Nanobody substitutions against a DUF1905 domain-containing protein

The target is a DUF1905 domain-containing protein: MAQKIIAKIRTKLQIGTGKGAWTYIVWDGVADAFGTRQPVKVRGKIDGQLFENSFLPVKDGTHLLGVNAKTRKAIKKEAGDEVSVEIYERI

The starting nanobody, numbered sequentially along its chain: QLQLVESGGGLVQAGGSMRLSCAASRNIEFMEVGWHRQAPGKQRELVAKILDEEIYYADSVKGRFTISRDNTKNTVYLQMNSLKVEDTAVYYCAAYDLSLKKEYWGQGTQVTVSS

Structure prediction before any mutation:
């Protein structure tokens, strides 16, 4: 059964600086897709791995979405690697 | 503005447990919130932090400390188990707003671990 897909994103994993730096993706389509620049919690898949997390706004009008260590291990990818993200619903 | 108030510190014997609380004056659900500590004569160090679904612990506290949050109370906790004398420090709560690039700090709470 085909799932409804709100957005498909193909982008590279990025990592911040300093101790405990987070790994994340950046996407500029949150306002167009959801009508808001506020945090948006979503459910989707990253390289086929299910996730729930929030797009968090940053200063330049884009949003970041964290990709936790469990997910990165499951998809065998790290910062610098390209991932395919499917967004199914806002929760 | 955002105020952060730490509580729960005090004196505890080595091997004991203690829970710290950081109460925020408003919603901090989407901020990076963490605990730092500073022992006398040492640099302040990151102990643990949480952002949305991800948690970080310093190697020195992994397996002994647990960070958690209760968004209905705008509060972040640090559960400290198996405390060591080396954990003695002033513990500070910090929050970072990624959108504003603004950092907020509490005044700190003293934790003293006696042998």
């Amino acid at each position: 059964m085909a799932q409804k897909i709100i957005a498909k994103i193909r982008t590279k994993l990025q990592i911040g600086t300093g101790k405990g730096a987070w790994t994340y993706i950046v996407w500029d389509g949150v306002a167009d897709a959801f009508g808001t620049r506020q945090p948006v919690k979503v459910r989707g898949k990253i390289d086929g791995q299910l996730f729930e997390n929030s797009f968090l706004p940053v200063k330049d009008g884009t949003h970041l979405l964290g990709v936790n260590a469990k997910t990165r291990k499951a998809i065998k990818k790290e910062a610098g690697d390209e991932v395919s993200v499917e967004i199914y619903e806002r929760i | 503005q955002l105020q952060l108030v730490e509580s729960g510190g005090g004196l505890v014997q080595a091997g004991g447990s203690m829970r710290l609380s950081c109460a925020a004056s408003r919603n901090i659900e989407f901020m990076e919130v963490g605990w730092h500590r500073q022992a006398p004569g040492k640099q302040r160090e990151l102990v643990a932090k949480i952002l949305d679904e991800e948690i970080y612990y310093a190697d020195s506290v992994k397996g002994r400390f647990t960070i958690s949050r209760d968004n209905t109370k705008n509060t972040v906790y640090l559960q400290m188990n198996s405390l060591k004398v080396e954990d003695t420090a002033v513990y500070y709560c910090a929050a970072y707003d990624l959108s504003l690039k603004k950092e907020y700090w509490g005044q700190g709470t003293q934790v003293t671990v006696s042998s």

The structures here are computed rather than measured, so read every effect on binding as a prediction.

The first design changes the binder's lysine 49 to histidine. In CDR2, Lys49 hydrogen-bonds to the backbone of target Gly20 and rests against Gly20 and Trp22. Predicted binding under this substitution is severely impaired. No reliable bound arrangement emerges, perhaps because histidine cannot match lysine's flexible reach. The starting sequence remains the working design.

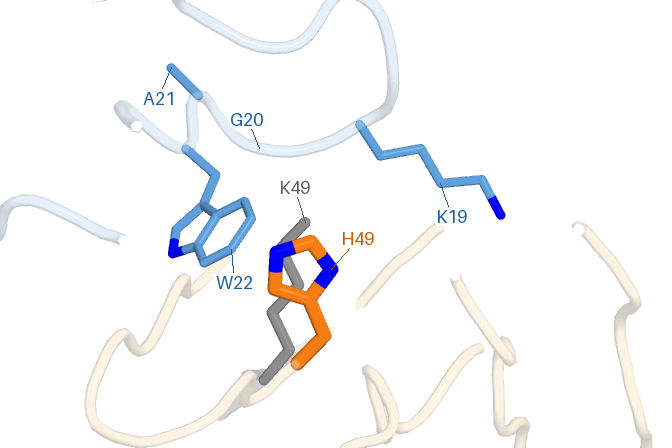
Lysine 49 to histidine beside target Gly20 and Trp22, with the old side chain gray, the new one orange and target residues blue. These views use one predicted model apiece and draw its polar contacts as dashes; the discussion ignores those that don't recur across predictions.

Next, tyrosine 56 goes to isoleucine and leucine 98 to valine. Tyr56 in CDR2 lies against target Gly20 and Trp22, while Leu98 in CDR3 grazes Pro57 through Lys59 and Leu64. With both present, the binder's hold is expected to loosen greatly. Ile56 keeps the same partners and Val98 still touches only lightly, so the contacts offer no clear explanation, although binder Glu53 now sits near the like-charged target Glu52.

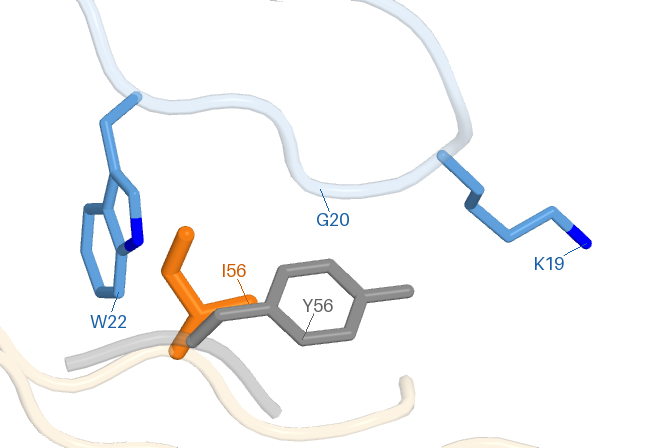
Tyrosine 56 to isoleucine, with target Lys19, Gly20 and Trp22.

Another design changes lysine 49 to tryptophan, replacing the side chain that meets target Gly20 and Trp22. Once this is done, the modeled interaction is badly undermined. The binder cannot be placed with confidence, and the bulky ring may be hard to accommodate beside this target loop.

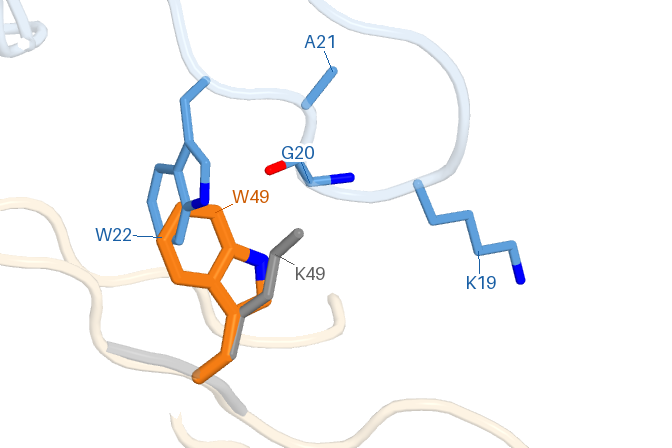
Lysine 49 to tryptophan, laid onto the working design's pose near target Gly20 and Trp22.

Glutamate 54 to phenylalanine alters a CDR2 residue that touches target Trp22 and Asn68 and forms a salt bridge with Arg72. Computed binding under this substitution is impaired. Phe54 adds contacts with target Asn53 and Gly66, but the salt bridge goes, as does binder Asp52's hydrogen bond to the target Ser54 backbone. The ring probably fits too poorly to repay those losses.

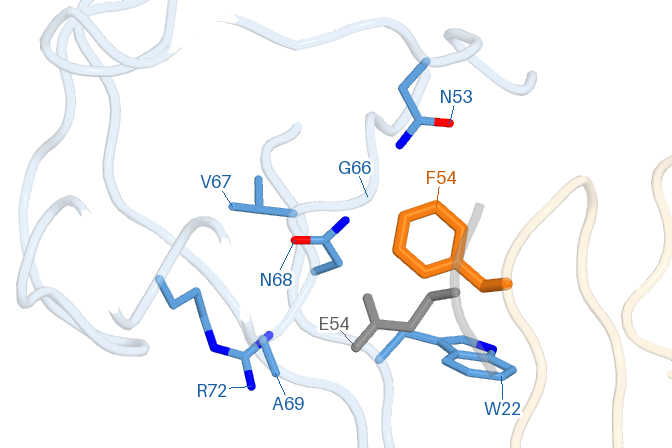
Glutamate 54 to phenylalanine among target Trp22, Asn53, Gly66, Asn68 and Arg72.

Glutamate 54 to tyrosine comes paired with lysine 101 to tyrosine. Glu54 bridges to target Arg72, and Lys101 in CDR3 only brushes Lys59. Provided both tyrosines are present, the hold is predicted to loosen. Tyr54 hydrogen-bonds to target Asn53 and the Gly66 and Val67 backbone, and Tyr101 leans on Lys59. Again an aromatic ring may be a poor trade for the salt bridge, though Tyr101 could contribute.

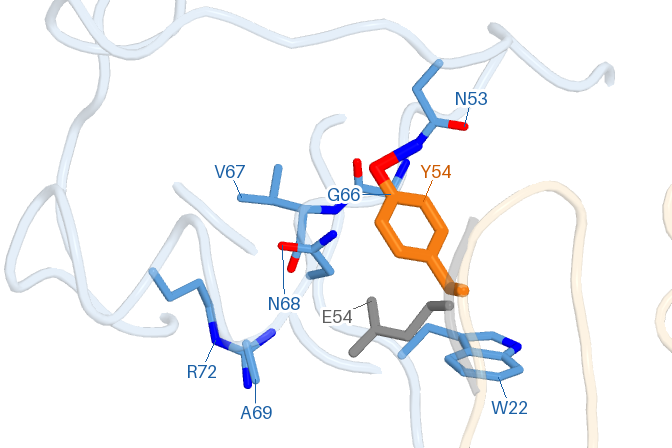
Glutamate 54 to tyrosine, with target Asn53, Gly66, Val67 and Arg72.

Lysine 49 to threonine returns to the residue bonded to the target Gly20 backbone. Once it is made, the predicted interaction is sharply undermined. There is no trustworthy pose to inspect, but threonine is plausibly too short to reach the loop. The working design is still the starting sequence.

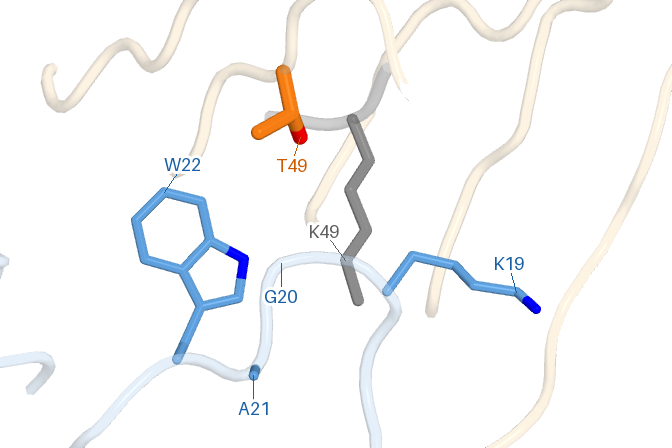
Lysine 49 to threonine by the target loop from Lys19 to Trp22.

The next design changes isoleucine 55 to threonine in CDR2 and leucine 98 to phenylalanine. Ile55 skims target Trp22, and Leu98 skims Pro57 through Lys59 and Leu64. Predicted binding under this pair is improved, and it becomes the working design. Phe98 settles against target Leu56 while Thr55 stays peripheral, and binder Asp52 loses its hydrogen bonds to target Ser54. The larger ring likely covers more hydrophobic surface, but neither substitution is tested alone.

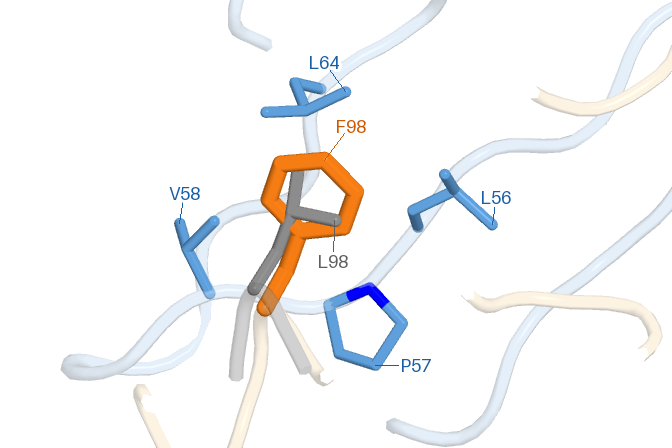
Leucine 98 to phenylalanine near target Leu56, Pro57, Val58 and Leu64.

On that background, lysine 101, which now has no lasting target contact, goes to aspartate. Provided Asp101 is present, the hold is expected to tighten, and the substitution is carried forward. Asp101 sits against target Lys59, binder Phe98 and Ser99 form backbone-to-backbone hydrogen bonds with target Lys59 and Pro57 respectively, and Phe98 meets Leu64. Swapping a positive charge for a negative one near Lys59 probably lets CDR3 lie closer.

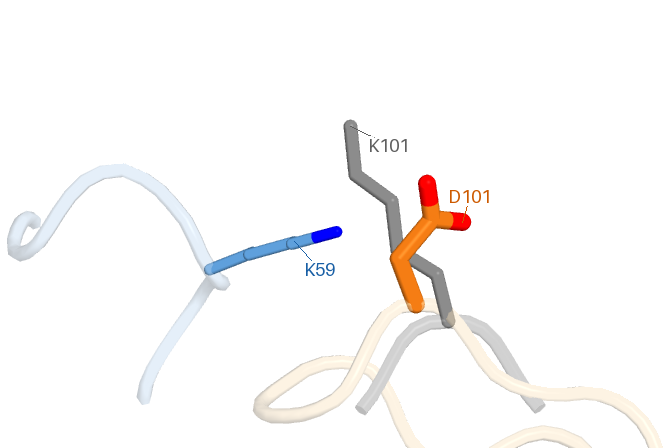
Lysine 101 to aspartate next to target Lys59.

Three CDR2 substitutions follow together: aspartate 52 to leucine, glutamate 53 to aspartate and glutamate 54 to leucine. Asp52 grazes target Asn53, Glu53 has no steady partner, and Glu54 engages Trp22, Asn68, the Ala69 backbone and Arg72. Once these are made, the modeled interaction is strengthened, and all three enter the working design. Leu52 rests on target Ser54 and Leu56, Asp53 hydrogen-bonds to Asn53 and Asn68, and Leu54 contacts Trp22, Gly66 and Asn68. Together, the packing and hydrogen bonds seem to outweigh the lost salt bridge.

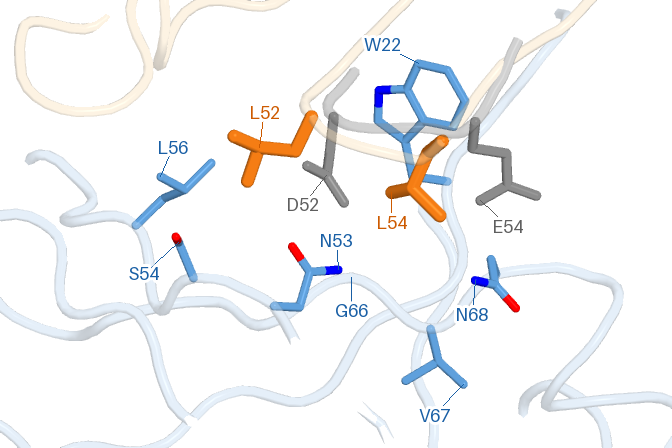
Glutamate 54 to leucine and aspartate 52 to leucine, with target Trp22, Ser54, Leu56, Gly66 and Asn68.

Leucine 100 to valine trims a CDR3 residue that only brushes target Lys59. Computed binding under this substitution is essentially preserved, and the working design keeps Leu100. Valine touches Lys59 just as lightly, suggesting that this side chain contributes little.

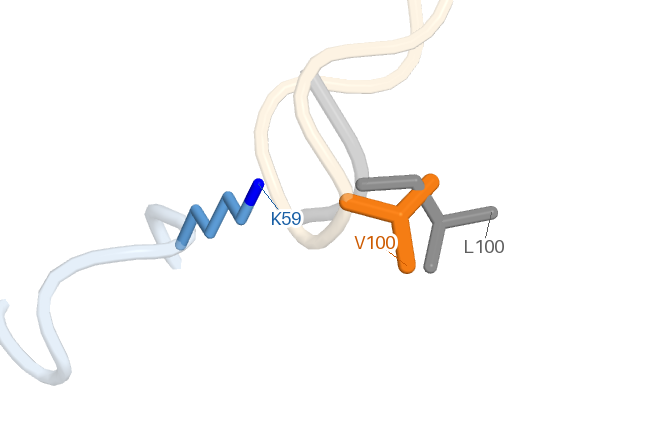
Leucine 100 to valine near target Lys59.

Phenylalanine 30 to tyrosine in CDR1 is combined with leucine 51 to methionine in CDR2. Phe30 lies on target Pro39 and Leu56, and Leu51 on Trp22 and Leu56. With both present, the grip is predicted to hold about steady, and neither is adopted. Each new residue keeps the old partners, probably because size and character change little.

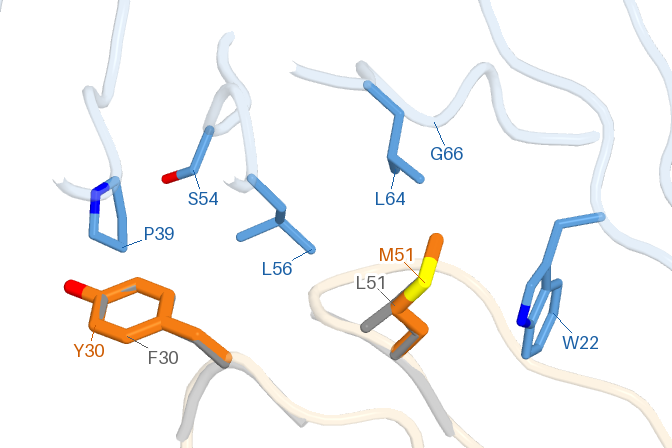
Phenylalanine 30 to tyrosine and leucine 51 to methionine, with target Trp22, Pro39 and Leu56.

Lysine 49 to tryptophan now comes with threonine 55 to isoleucine. Lys49 contacts target Gly20 and Trp22, while Thr55 scarcely reaches Trp22. Once both are made, the predicted interaction is heavily undermined. Trp49 keeps the hydrogen bond to Gly20, but Glu32 in the binder's CDR1 loses both its hydrogen bond and its packing with Trp22. Ile55 has no stable contact. Crowding by the new ring is a plausible cause, consistent with the earlier result for Trp49 alone.

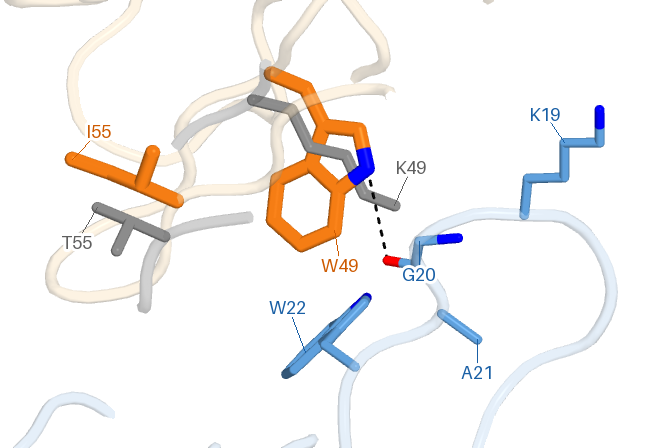
Lysine 49 to tryptophan and threonine 55 to isoleucine around target Gly20 and Trp22.

Another design changes leucine 52 to aspartate, aspartate 53 to threonine and leucine 100 to glutamate. Leu52 covers target Ser54 and Leu56, Asp53 bonds to Asn53 and Asn68, and Leu100 grazes Lys59. Modeled binding under this set is roughly preserved, leaving the working design unchanged. Asp52 hydrogen-bonds to target Ser54 and Thr53 to Asn53, while Glu100 stays at the margin. Polar contacts apparently can stand in for packing along this strand.

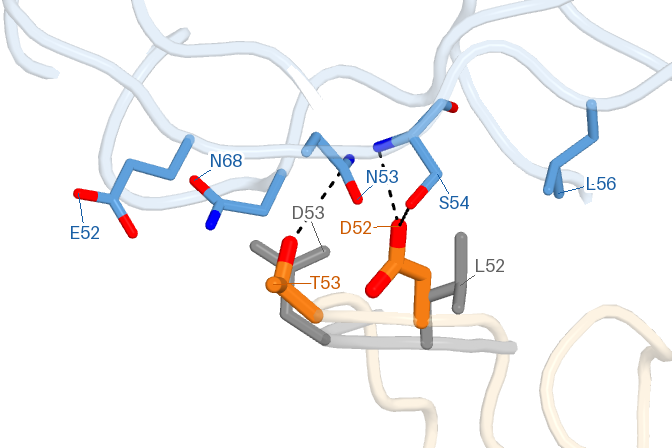
Leucine 52 to aspartate and aspartate 53 to threonine, with target Asn53, Ser54, Leu56 and Asn68.

In CDR3, serine 99 goes to asparagine and leucine 100 to isoleucine. Ser99 rests on target Pro57 and shares a backbone hydrogen bond with it, and Leu100 skims Lys59. Provided both are present, the hold is expected to stay about the same, so neither is kept. The contacts persist, likely because the bond to Pro57 uses main-chain atoms that asparagine can present equally well.

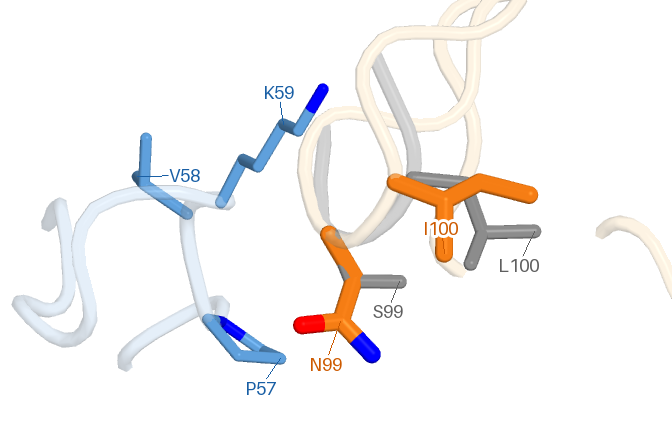
Serine 99 to asparagine and leucine 100 to isoleucine along target Pro57, Val58 and Lys59.

Next come leucine 52 to phenylalanine and aspartate 101 to leucine. Leu52 touches target Ser54 and Leu56, and Asp101 touches Lys59. Once these are made, the computed interaction is greatly undermined. Both new residues keep those partners and Phe52 adds target Asn53, but binder Phe98 loses its backbone bond to Lys59 and its packing with Leu64. Those contacts arrived with Asp101, so removing its charge is a likely cause, though Phe52 may share the blame.

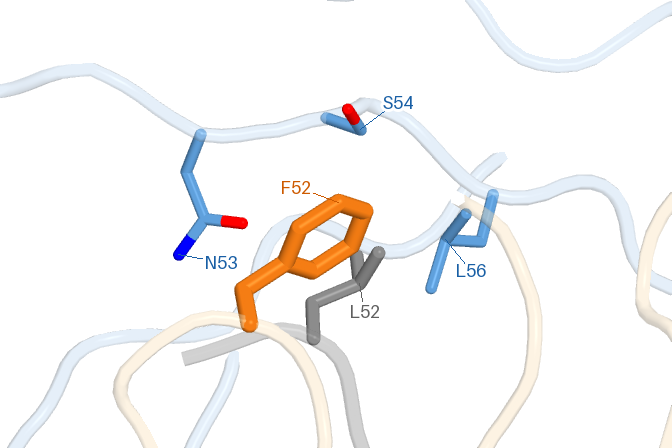
Leucine 52 to phenylalanine against target Asn53, Ser54 and Leu56.

Phenylalanine 30 to valine and tyrosine 56 to proline replace rings that lie on target Pro39 and Leu56, and on Gly20 and Trp22, respectively. Predicted binding under this pair is severely impaired. The binder docks differently, with Val30 on target Trp22 and Pro56 lacking any steady contact. Losing both rings probably removes support for the original pose, and proline may also distort the backbone.

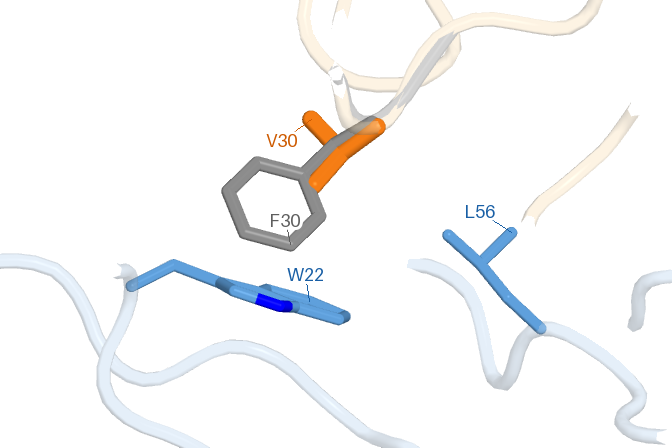
Phenylalanine 30 to valine, with the old binder laid onto the new pose near target Trp22 and Leu56.

Tyrosine 56 to tryptophan is paired with serine 99 to valine. Tyr56 sits against target Gly20 and Trp22, and Ser99 bonds to the Pro57 backbone. With both present, the hold is predicted to loosen. Trp56 keeps its partners and adds target Lys19, while Val99 still touches Pro57 but loses the hydrogen bond. Branched valine may shift the CDR3 backbone, though the two effects cannot be separated.

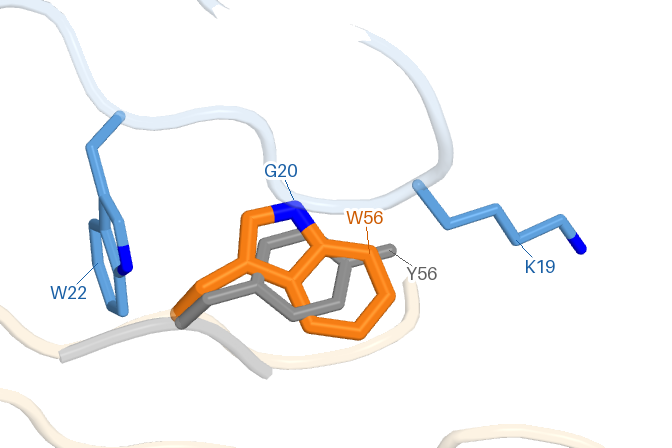
Tyrosine 56 to tryptophan beside target Lys19, Gly20 and Trp22.

The best design overall carries Leu52, Asp53, Leu54, Thr55, Phe98 and Asp101. Its interface is modeled with confidence, and it is predicted to bind far better than the start: QLQLVESGGGLVQAGGSMRLSCAASRNIEFMEVGWHRQAPGKQRELVAKILLDLTYYADSVKGRFTISRDNTKNTVYLQMNSLKVEDTAVYYCAAYDFSLDKEYWGQGTQVTVSS

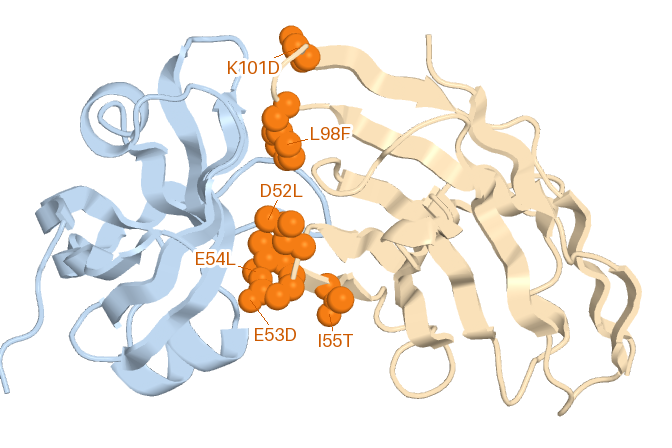
The whole final complex, with the target pale blue, the binder pale orange and side chains that differ from the start as orange spheres.

The predictions favor a binder that surrounds target Trp22 and covers the strand around target Leu56. At the Trp22 loop, that means Lys49 reaching the Gly20 backbone, Glu32 hydrogen-bonding to Trp22 and Tyr56 packing alongside. Over the strand, they favor an aromatic residue at binder position 30 and leucine or methionine at 51. Leu52, Asp53 and Leu54 do well as a group, with aspartate and threonine a comparable option at 52 and 53. In CDR3, they favor Phe98, which arrives together with Thr55, and aspartate at 101 facing target Lys59. Serine or asparagine at 99 keeps the backbone bond to target Pro57, and position 100 is tolerant.

The main things to avoid, going by the predictions, are replacing Lys49 and putting an aromatic ring at 54. Designs that replace Tyr56, remove the charge at 101 or put valine at 30, 98 or 99 also fare worse, although each of those changes is seen only alongside another substitution.